Interviewer: A histidine in a loop, just after a cysteine, marks this site on a Rieske 2Fe-2S domain-containing protein from Betaproteobacteria. The binder is a nanobody, numbered sequentially rather than by an antibody scheme.

The target is: MPWKKVCSLNDLEKDQIAEFDVQGVLVAVVRGENQPVVIPPMCPHLEEPLCEGVCDGRTLTCHKHLWQWDLETGNPMGLAQKPLKRYDSKVEGDTLFALIDQEILYDYE

The starting nanobody is: DVQLVESGGGLVQPGGSLRLSCAASESLFKGYIMAWYRQGPGEQRELVAVINDDGDTVYADSVKGRFTISRDNAKNMVYLLMSNLRPEDTAVYYCNRGLYGPWGQGTQVTVSS

Folding the sequences together gives this model.
Amino acid sequence: MPWKKVCSLNDLEKDQIAEFDVQGVLVAVVRGENQPVVIPPMCPHLEEPLCEGVCDGRTLTCHKHLWQWDLETGNPMGLAQKPLKRYDSKVEGDTLFALIDQEILYDYE
Amino acid sequence: DVQLVESGGGLVQPGGSLRLSCAASESLFKGYIMAWYRQGPGEQRELVAVINDDGDTVYADSVKGRFTISRDNAKNMVYLLMSNLRPEDTAVYYCNRGLYGPWGQGTQVTVSS
């Protein structure tokens, strides 16, 4: 089964950005206004942790250069020039699962 | 021993201006993104403005063009200059490093005739 447990939703506050180790793959989880989103932990722009940024419920903002993304679509907003990649995810009961076949990485060149 | 102290709130007429201040400890402030939040009566706390260590900013749509966030890195201070205030801006305003740790007491802004 490729679905892997990430965390309990009871461990996430609204708009919190938290990191989890999922069987050797580090991910970030953002609990926005809708479904939680599971993403690579580093910013698409530079190798900067997204958990140091902010979420307003809908928009994720990276702390370094304030690149922004629509959390539900991954579409870039404002100055962002790359999409936010995401893992497929689902919630069963109060547990968040993500479909992690291989670690998603960005090319910073 | 990490502290956030908001100040500068008050009663102001619609169209008026106020400048909020936030004093933070160096350990909370230096090198980090800082933000202002607000919570109106019966509402959830919402993000208002964000400023990174380099001074770049992002604003909520409801305050763009009226509010200006700034920071003084030498004094570990963050400011929110609020102009053209409206009754819907009435709230307790808080500063923080994102959702880091405990919130301060906040500073009340009331916009009323």

Where do they meet?

Designer: That histidine, target H63, lies against binder I33 in CDR1. CDR2 covers target K64, L66 and Q68, CDR3 reaches D15, and the framework meets K14, V54 and D56. All structures and binding changes here are computed, not measured. Each trial is compared with the template, the best design so far.

Interviewer: The first trial is T57->Q/V58->K in CDR2. Binder T57 grazes target L66, and V58 rests on L66 and Q68. True or false: predicted binding stays about equal?

Designer: False, it is predicted to weaken. No reliable pose emerges, but a charged lysine may suit the greasy L66 poorly.

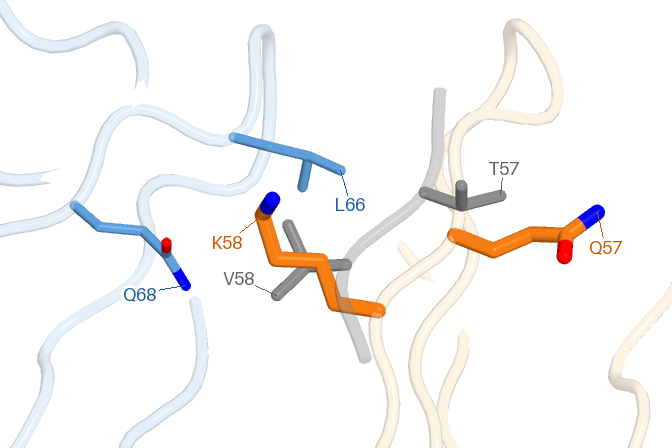
T57->Q/V58->K near target L66 and Q68, with old side chains gray, new ones orange and target residues blue. These views use one predicted model apiece and draw its polar contacts as dashes; the text goes by what most predictions agree on, which may be fewer bonds.

Interviewer: What is the expected effect of V58->T/R97->K? Besides that valine, it replaces a CDR3 arginine that brushes target E52.

Designer: Much weaker binding is expected, with no dependable pose. Threonine trades a methyl for a hydroxyl, and lysine offers fewer hydrogen bonds than arginine. Either could matter.

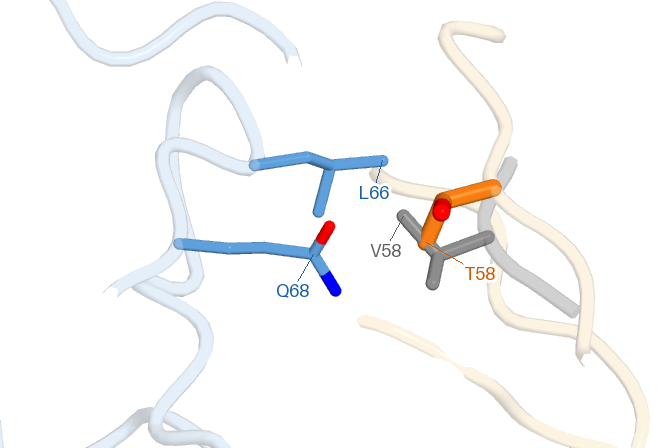
V58->T beside target L66 and Q68.

Interviewer: In CDR3, L99 lies against target D15 and Y100 has no lasting contact. Is L99->N/Y100->H better, worse or the same?

Designer: Better, by prediction, so it becomes the template. N99 skims target Q16, I17, C51, G53 and V54, while H100 settles on Q16. Smaller or more polar residues may fit this edge more easily.

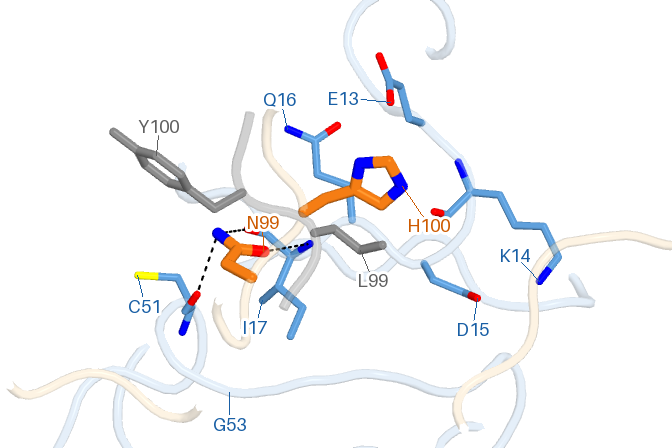
L99->N/Y100->H near target D15, Q16 and I17, with the old binder overlaid on the new pose.

Interviewer: Binder N52 hydrogen-bonds to the target's K64 backbone and, like V58, touches L66. Does N52->V/V58->F leave binding about equal?

Designer: No, predicted binding falls sharply, and the pose is uncertain. Valine's side chain cannot make that hydrogen bond, though the phenylalanine may share the blame.

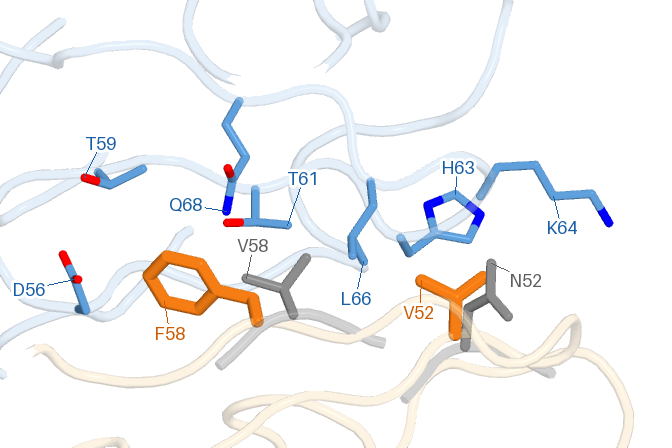
N52->V/V58->F near target K64, L66 and Q68.

Interviewer: What should T57->N/G98->R do? T57 grazes target L66, and G98 in CDR3 grazes G53 and V54.

Designer: It is expected to diminish binding. N57 still skims L66, and R98 only brushes V54. The arginine seems to add bulk without finding a partner, but such faint contacts explain little.

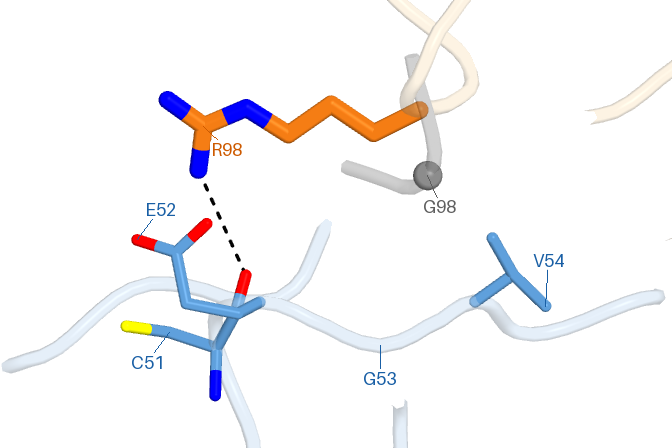
G98->R near target E52, G53 and V54.

Interviewer: V50->I/G98->T changes that glycine and a CDR2 valine lightly touching target V54 and L66. Better, worse or the same?

Designer: About the same in the prediction, so the template stays. I50 meets target T61, I33 gains V54, and N99 hydrogen-bonds to D15, while T98 holds no contact. The additions bring no evident net benefit.

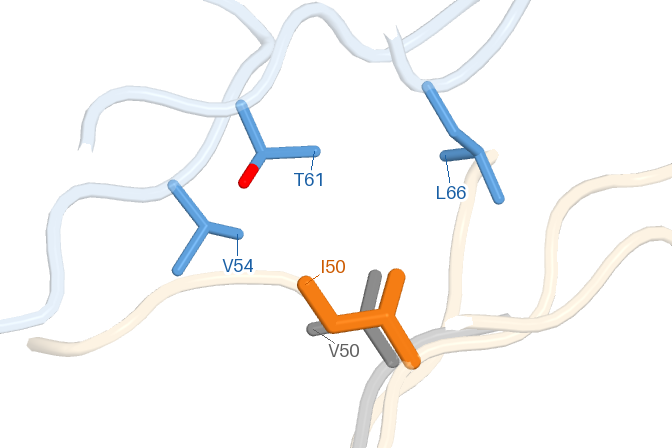
V50->I among target V54, T61 and L66.

Interviewer: Take I33->Y/T57->N, where I33 leans on target H63 and T57 skims L66. Is it true that binding holds level?

Designer: No, it is predicted to be far worse, with no trustworthy pose. T57->N also appears in a milder loss, so I suspect the tyrosine crowds the H63 loop.

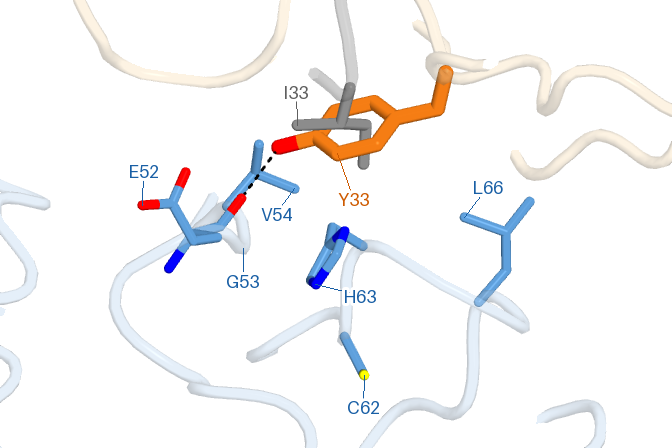
I33->Y near target V54, C62 and H63.

Interviewer: What is expected of V50->M/N99->K? V50 brushes target V54 and L66, and N99 the patch around I17 and C51.

Designer: A large predicted loss, without a settled pose. Both side chains grow longer and one gains a charge, so poor fit is plausible at either position.

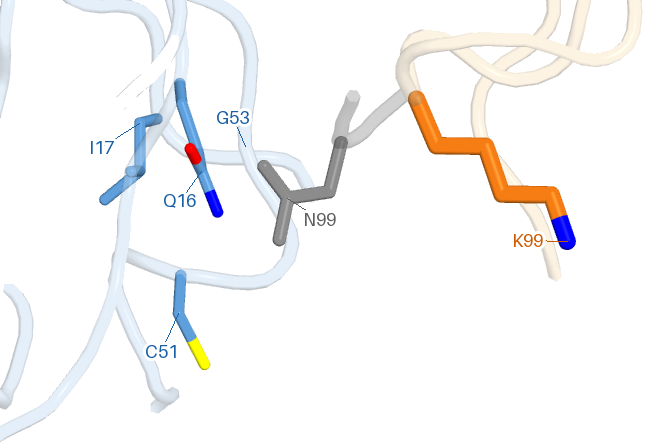
N99->K near target Q16, I17, C51 and G53.

Interviewer: How does I33->H/D56->M compare? I33 touches target H63, and the binder's D56 in CDR2 just reaches L66.

Designer: Far worse, as modelled, and no pose is convincing. A second ring at 33 accompanies a large loss, which suggests limited room, although the methionine is not tested alone.

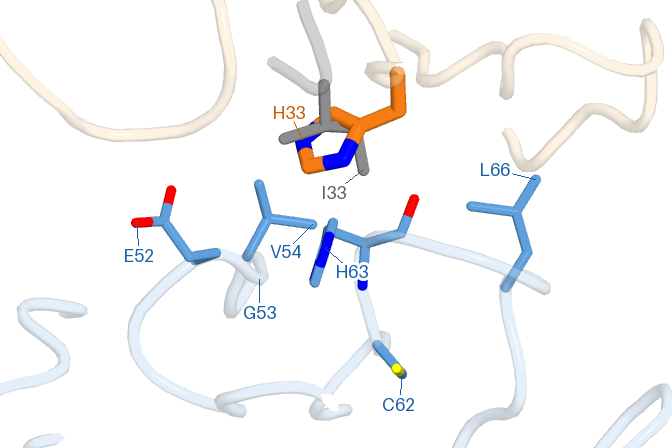
I33->H near target V54, C62 and H63.

Interviewer: V58->Y/N99->M replaces the valine on target L66 and Q68 and the asparagine skimming I17. True or false: binding is about equal?

Designer: True, as predicted, and the template is unchanged. Y58 touches Q68 and hydrogen-bonds to target D56, M99 reaches E13, and H100 bonds to the C51 backbone. Binder N52 loses L66. The hydroxyl's bond may be what lets this ring fit at 58.

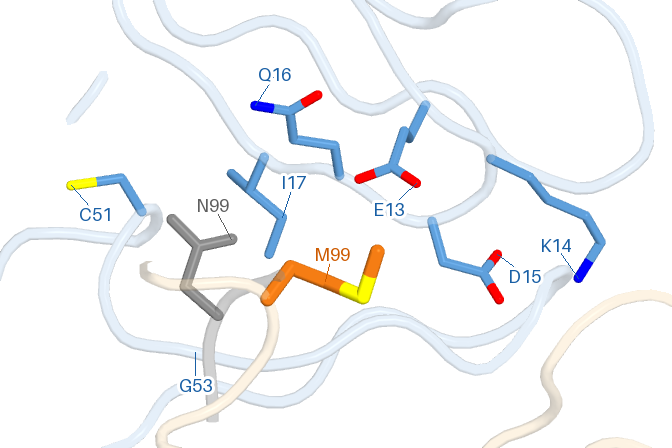
N99->M near target E13, D15 and I17.

Interviewer: And the expected effect of D56->N/H100->N? Binder D56 grazes target L66, and H100 rests on Q16.

Designer: Essentially none is expected. N56 still grazes L66, and N100 has no stable contact. Neither the charge at 56 nor the touch on Q16 looks essential.

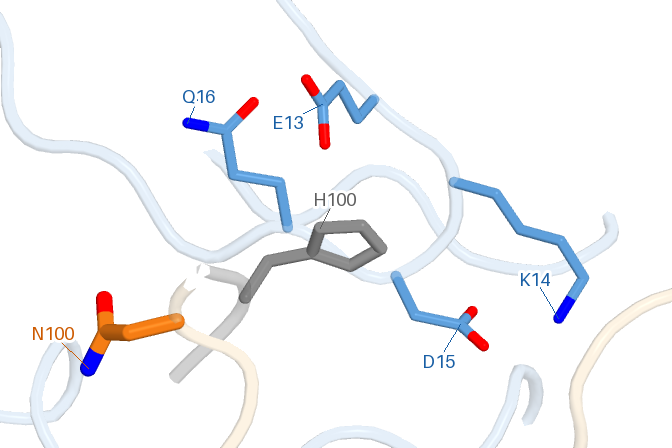
H100->N near target D15 and Q16.

Interviewer: Is N99->L/H100->N better, worse or the same? It replaces the light contacts around target I17 and the histidine on Q16.

Designer: Worse, by prediction. Yet L99 touches target D15, I17 and C55, and N100 meets Q16 and bonds to the I17 backbone, so contacts don't explain it. Since H100->N is tolerated in the previous trial, leucine is the likelier cause.

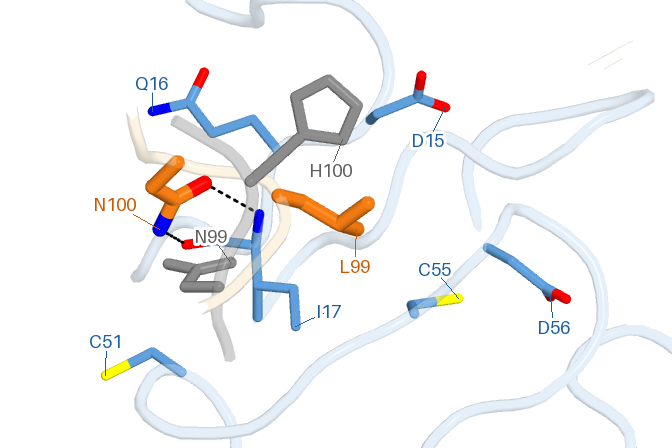
N99->L/H100->N near target D15, Q16, I17 and C55, with the old binder overlaid on the new pose.

Interviewer: I33->L/V58->I alters the residues on target H63 and on L66 and Q68. Would you call binding unchanged?

Designer: No, it is predicted to be far stronger, and this becomes the template. Both residues keep their partners. In CDR3, N99 bonds to the target's D15 backbone, and H100 to E52 and the C51 backbone. Subtle reshaping may seat the whole nanobody better, though neither swap can take sole credit.

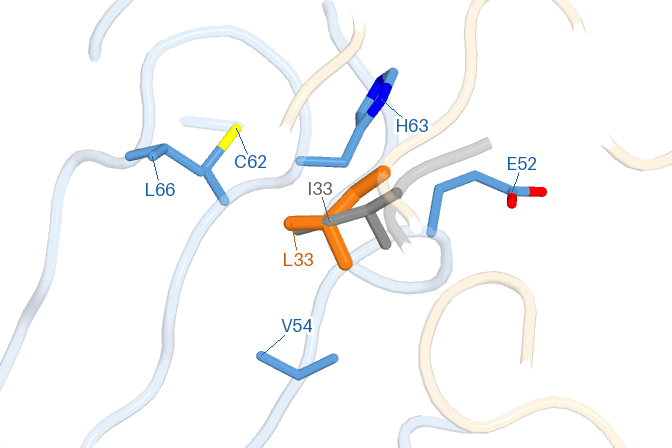
I33->L near target E52, V54 and H63.

Interviewer: What about D56->G/I58->P, with binder D56 brushing target L66 and I58 covering L66 and Q68?

Designer: Binding is expected to drop steeply, and no clear pose remains. Proline removes a backbone hydrogen-bond donor and glycine adds flexibility, which could distort CDR2.

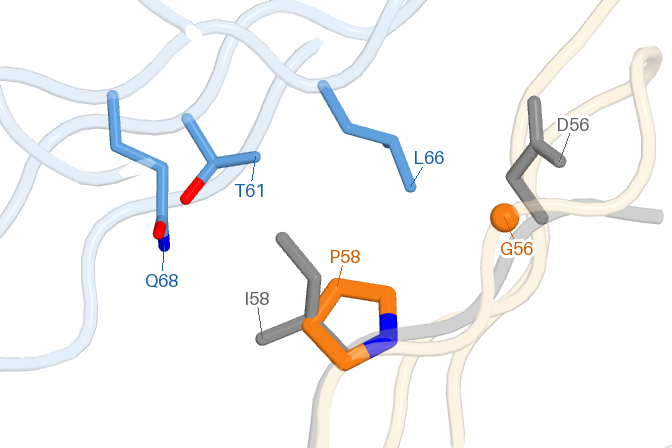
D56->G/I58->P near target T61, L66 and Q68, with the variant overlaid on the earlier pose.

Interviewer: D56->E/H100->G changes the aspartate skimming target L66 and the histidine bonded to C51 and E52. Better, worse or the same?

Designer: About the same, as computed, so it is not kept. G100 holds nothing, and binder Y32 and R97 lose their packing and salt bridge with E52. But E56 lies on L66, L33 gains V54, and N99 moves its backbone bond from D15 to I17. These gains may offset the losses.

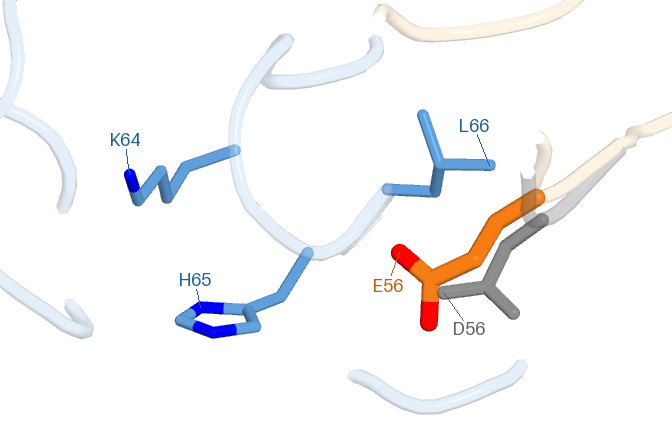
D56->E beside target K64, H65 and L66.

Interviewer: In V50->T/I58->M, the old valine now sits on target V54, and the isoleucine on L66 and Q68. True or false: about equal?

Designer: False, predicted binding is far weaker. T50 keeps V54, and M58 adds T61 to its partners. Binder D56 gains L66, but N52 loses it and H100 loses its E52 bond. A hydroxyl against V54, or a floppier chain at 58, may fit less well.

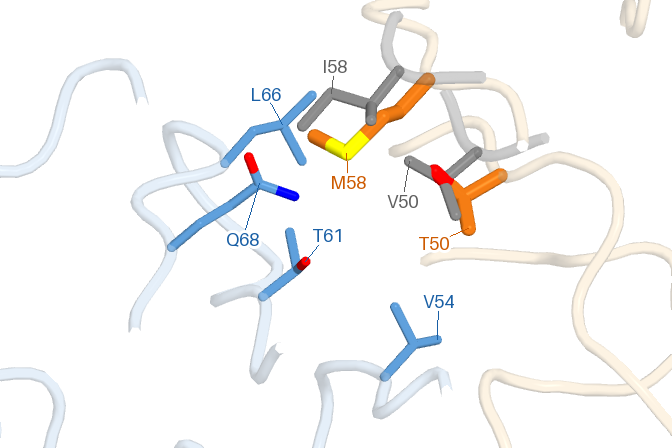
V50->T/I58->M among target V54, T61, L66 and Q68.

Interviewer: What does I58->L/G98->Y do? I58 covers target L66 and Q68, while G98 skims E52, G53 and V54.

Designer: It is expected to diminish binding greatly, leaving no credible pose. Tyrosine may be too large for the glycine's space, and leucine branches differently from isoleucine.

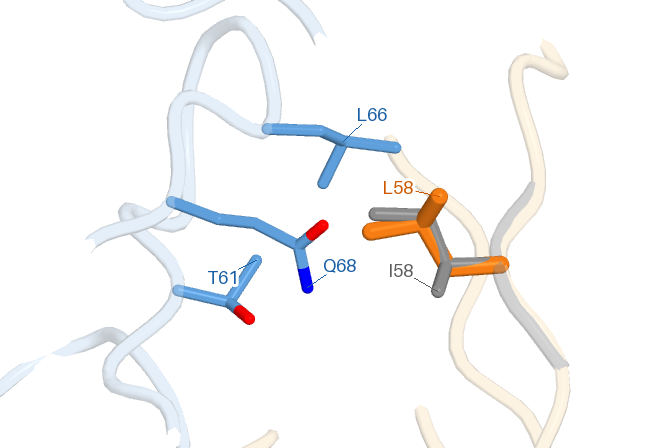
I58->L near target T61, L66 and Q68, with the variant overlaid on the earlier pose.

Interviewer: L33 leans on target H63, and N99 bonds to the D15 backbone. How does L33->G/N99->S compare?

Designer: Better in the prediction, making it the template. G33 hydrogen-bonds to H63 through its own backbone, and S99 bonds to the I17 backbone. Framework R45 gains a salt bridge with target E13, and H100 nestles against C51. Smaller residues probably allow a closer approach.

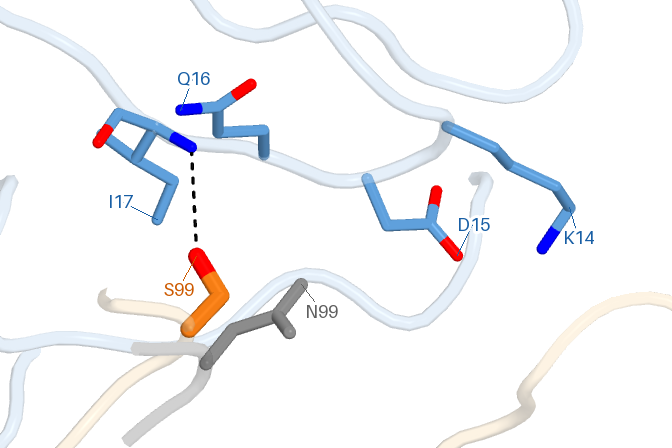
N99->S near target D15, Q16 and I17.

Interviewer: I58->T/R97->Y replaces the isoleucine on target L66 and Q68 and the arginine salt-bridged to E52. Does binding stay about equal?

Designer: No, it is predicted to be far worse, and the nanobody adopts a different pose. T58 lands on target L79, and Y97 only grazes L66. Giving up a nonpolar contact and a charge pair together probably unseats it.

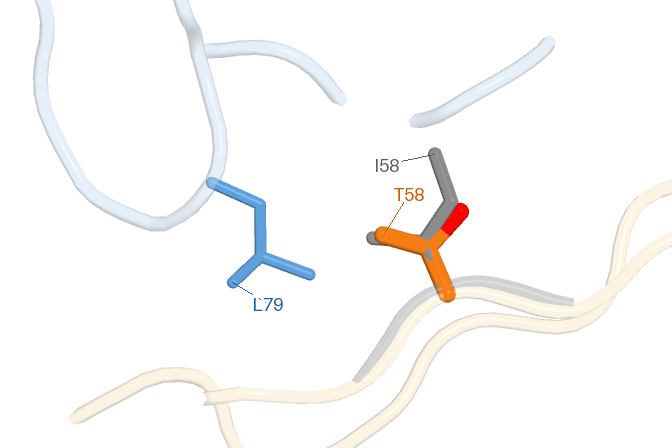
I58->T beside target L79, with the old binder overlaid on the new pose.

Interviewer: Which design comes out best?

Designer: The one carrying I33->G/V58->I/L99->S/Y100->H relative to the start. It is predicted to bind far better, with a confidently modelled interface.

Its sequence is: DVQLVESGGGLVQPGGSLRLSCAASESLFKGYGMAWYRQGPGEQRELVAVINDDGDTIYADSVKGRFTISRDNAKNMVYLLMSNLRPEDTAVYYCNRGSHGPWGQGTQVTVSS

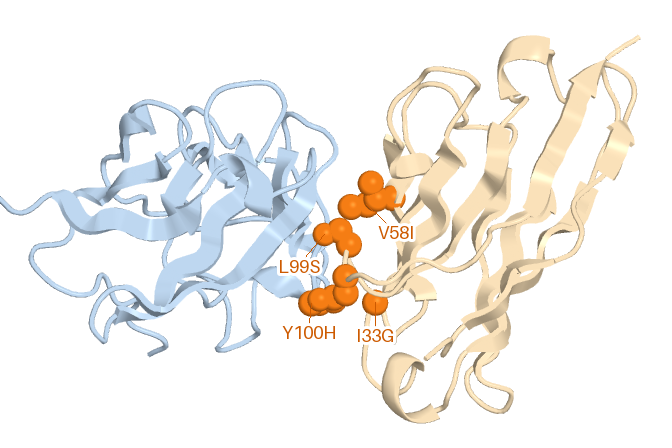
The final complex, with the target pale blue, the binder pale orange and side chains that differ from the start as orange spheres.

Interviewer: What does this target want from a binder?

Designer: Because the swaps come in pairs, single-position preferences are inferences. The predictions favor isoleucine at binder 58 against target L66 and Q68, asparagine at 52 for the K64 backbone, and nonpolar V50 and L47 against V54. They favor glycine at 33, whose backbone reaches H63, and a small polar residue at 99 for the I17 backbone. R97 and R45 supply positive charge for target E52 and E13. H100 joins C51 and E52, though it can be traded for other contacts, and binder 56 tolerates conservative swaps.

The predictions disfavor rings at 33, large residues at 98, leucine or lysine at 99, and most departures from valine or isoleucine at 58. Close fit appears to matter more here than added bulk.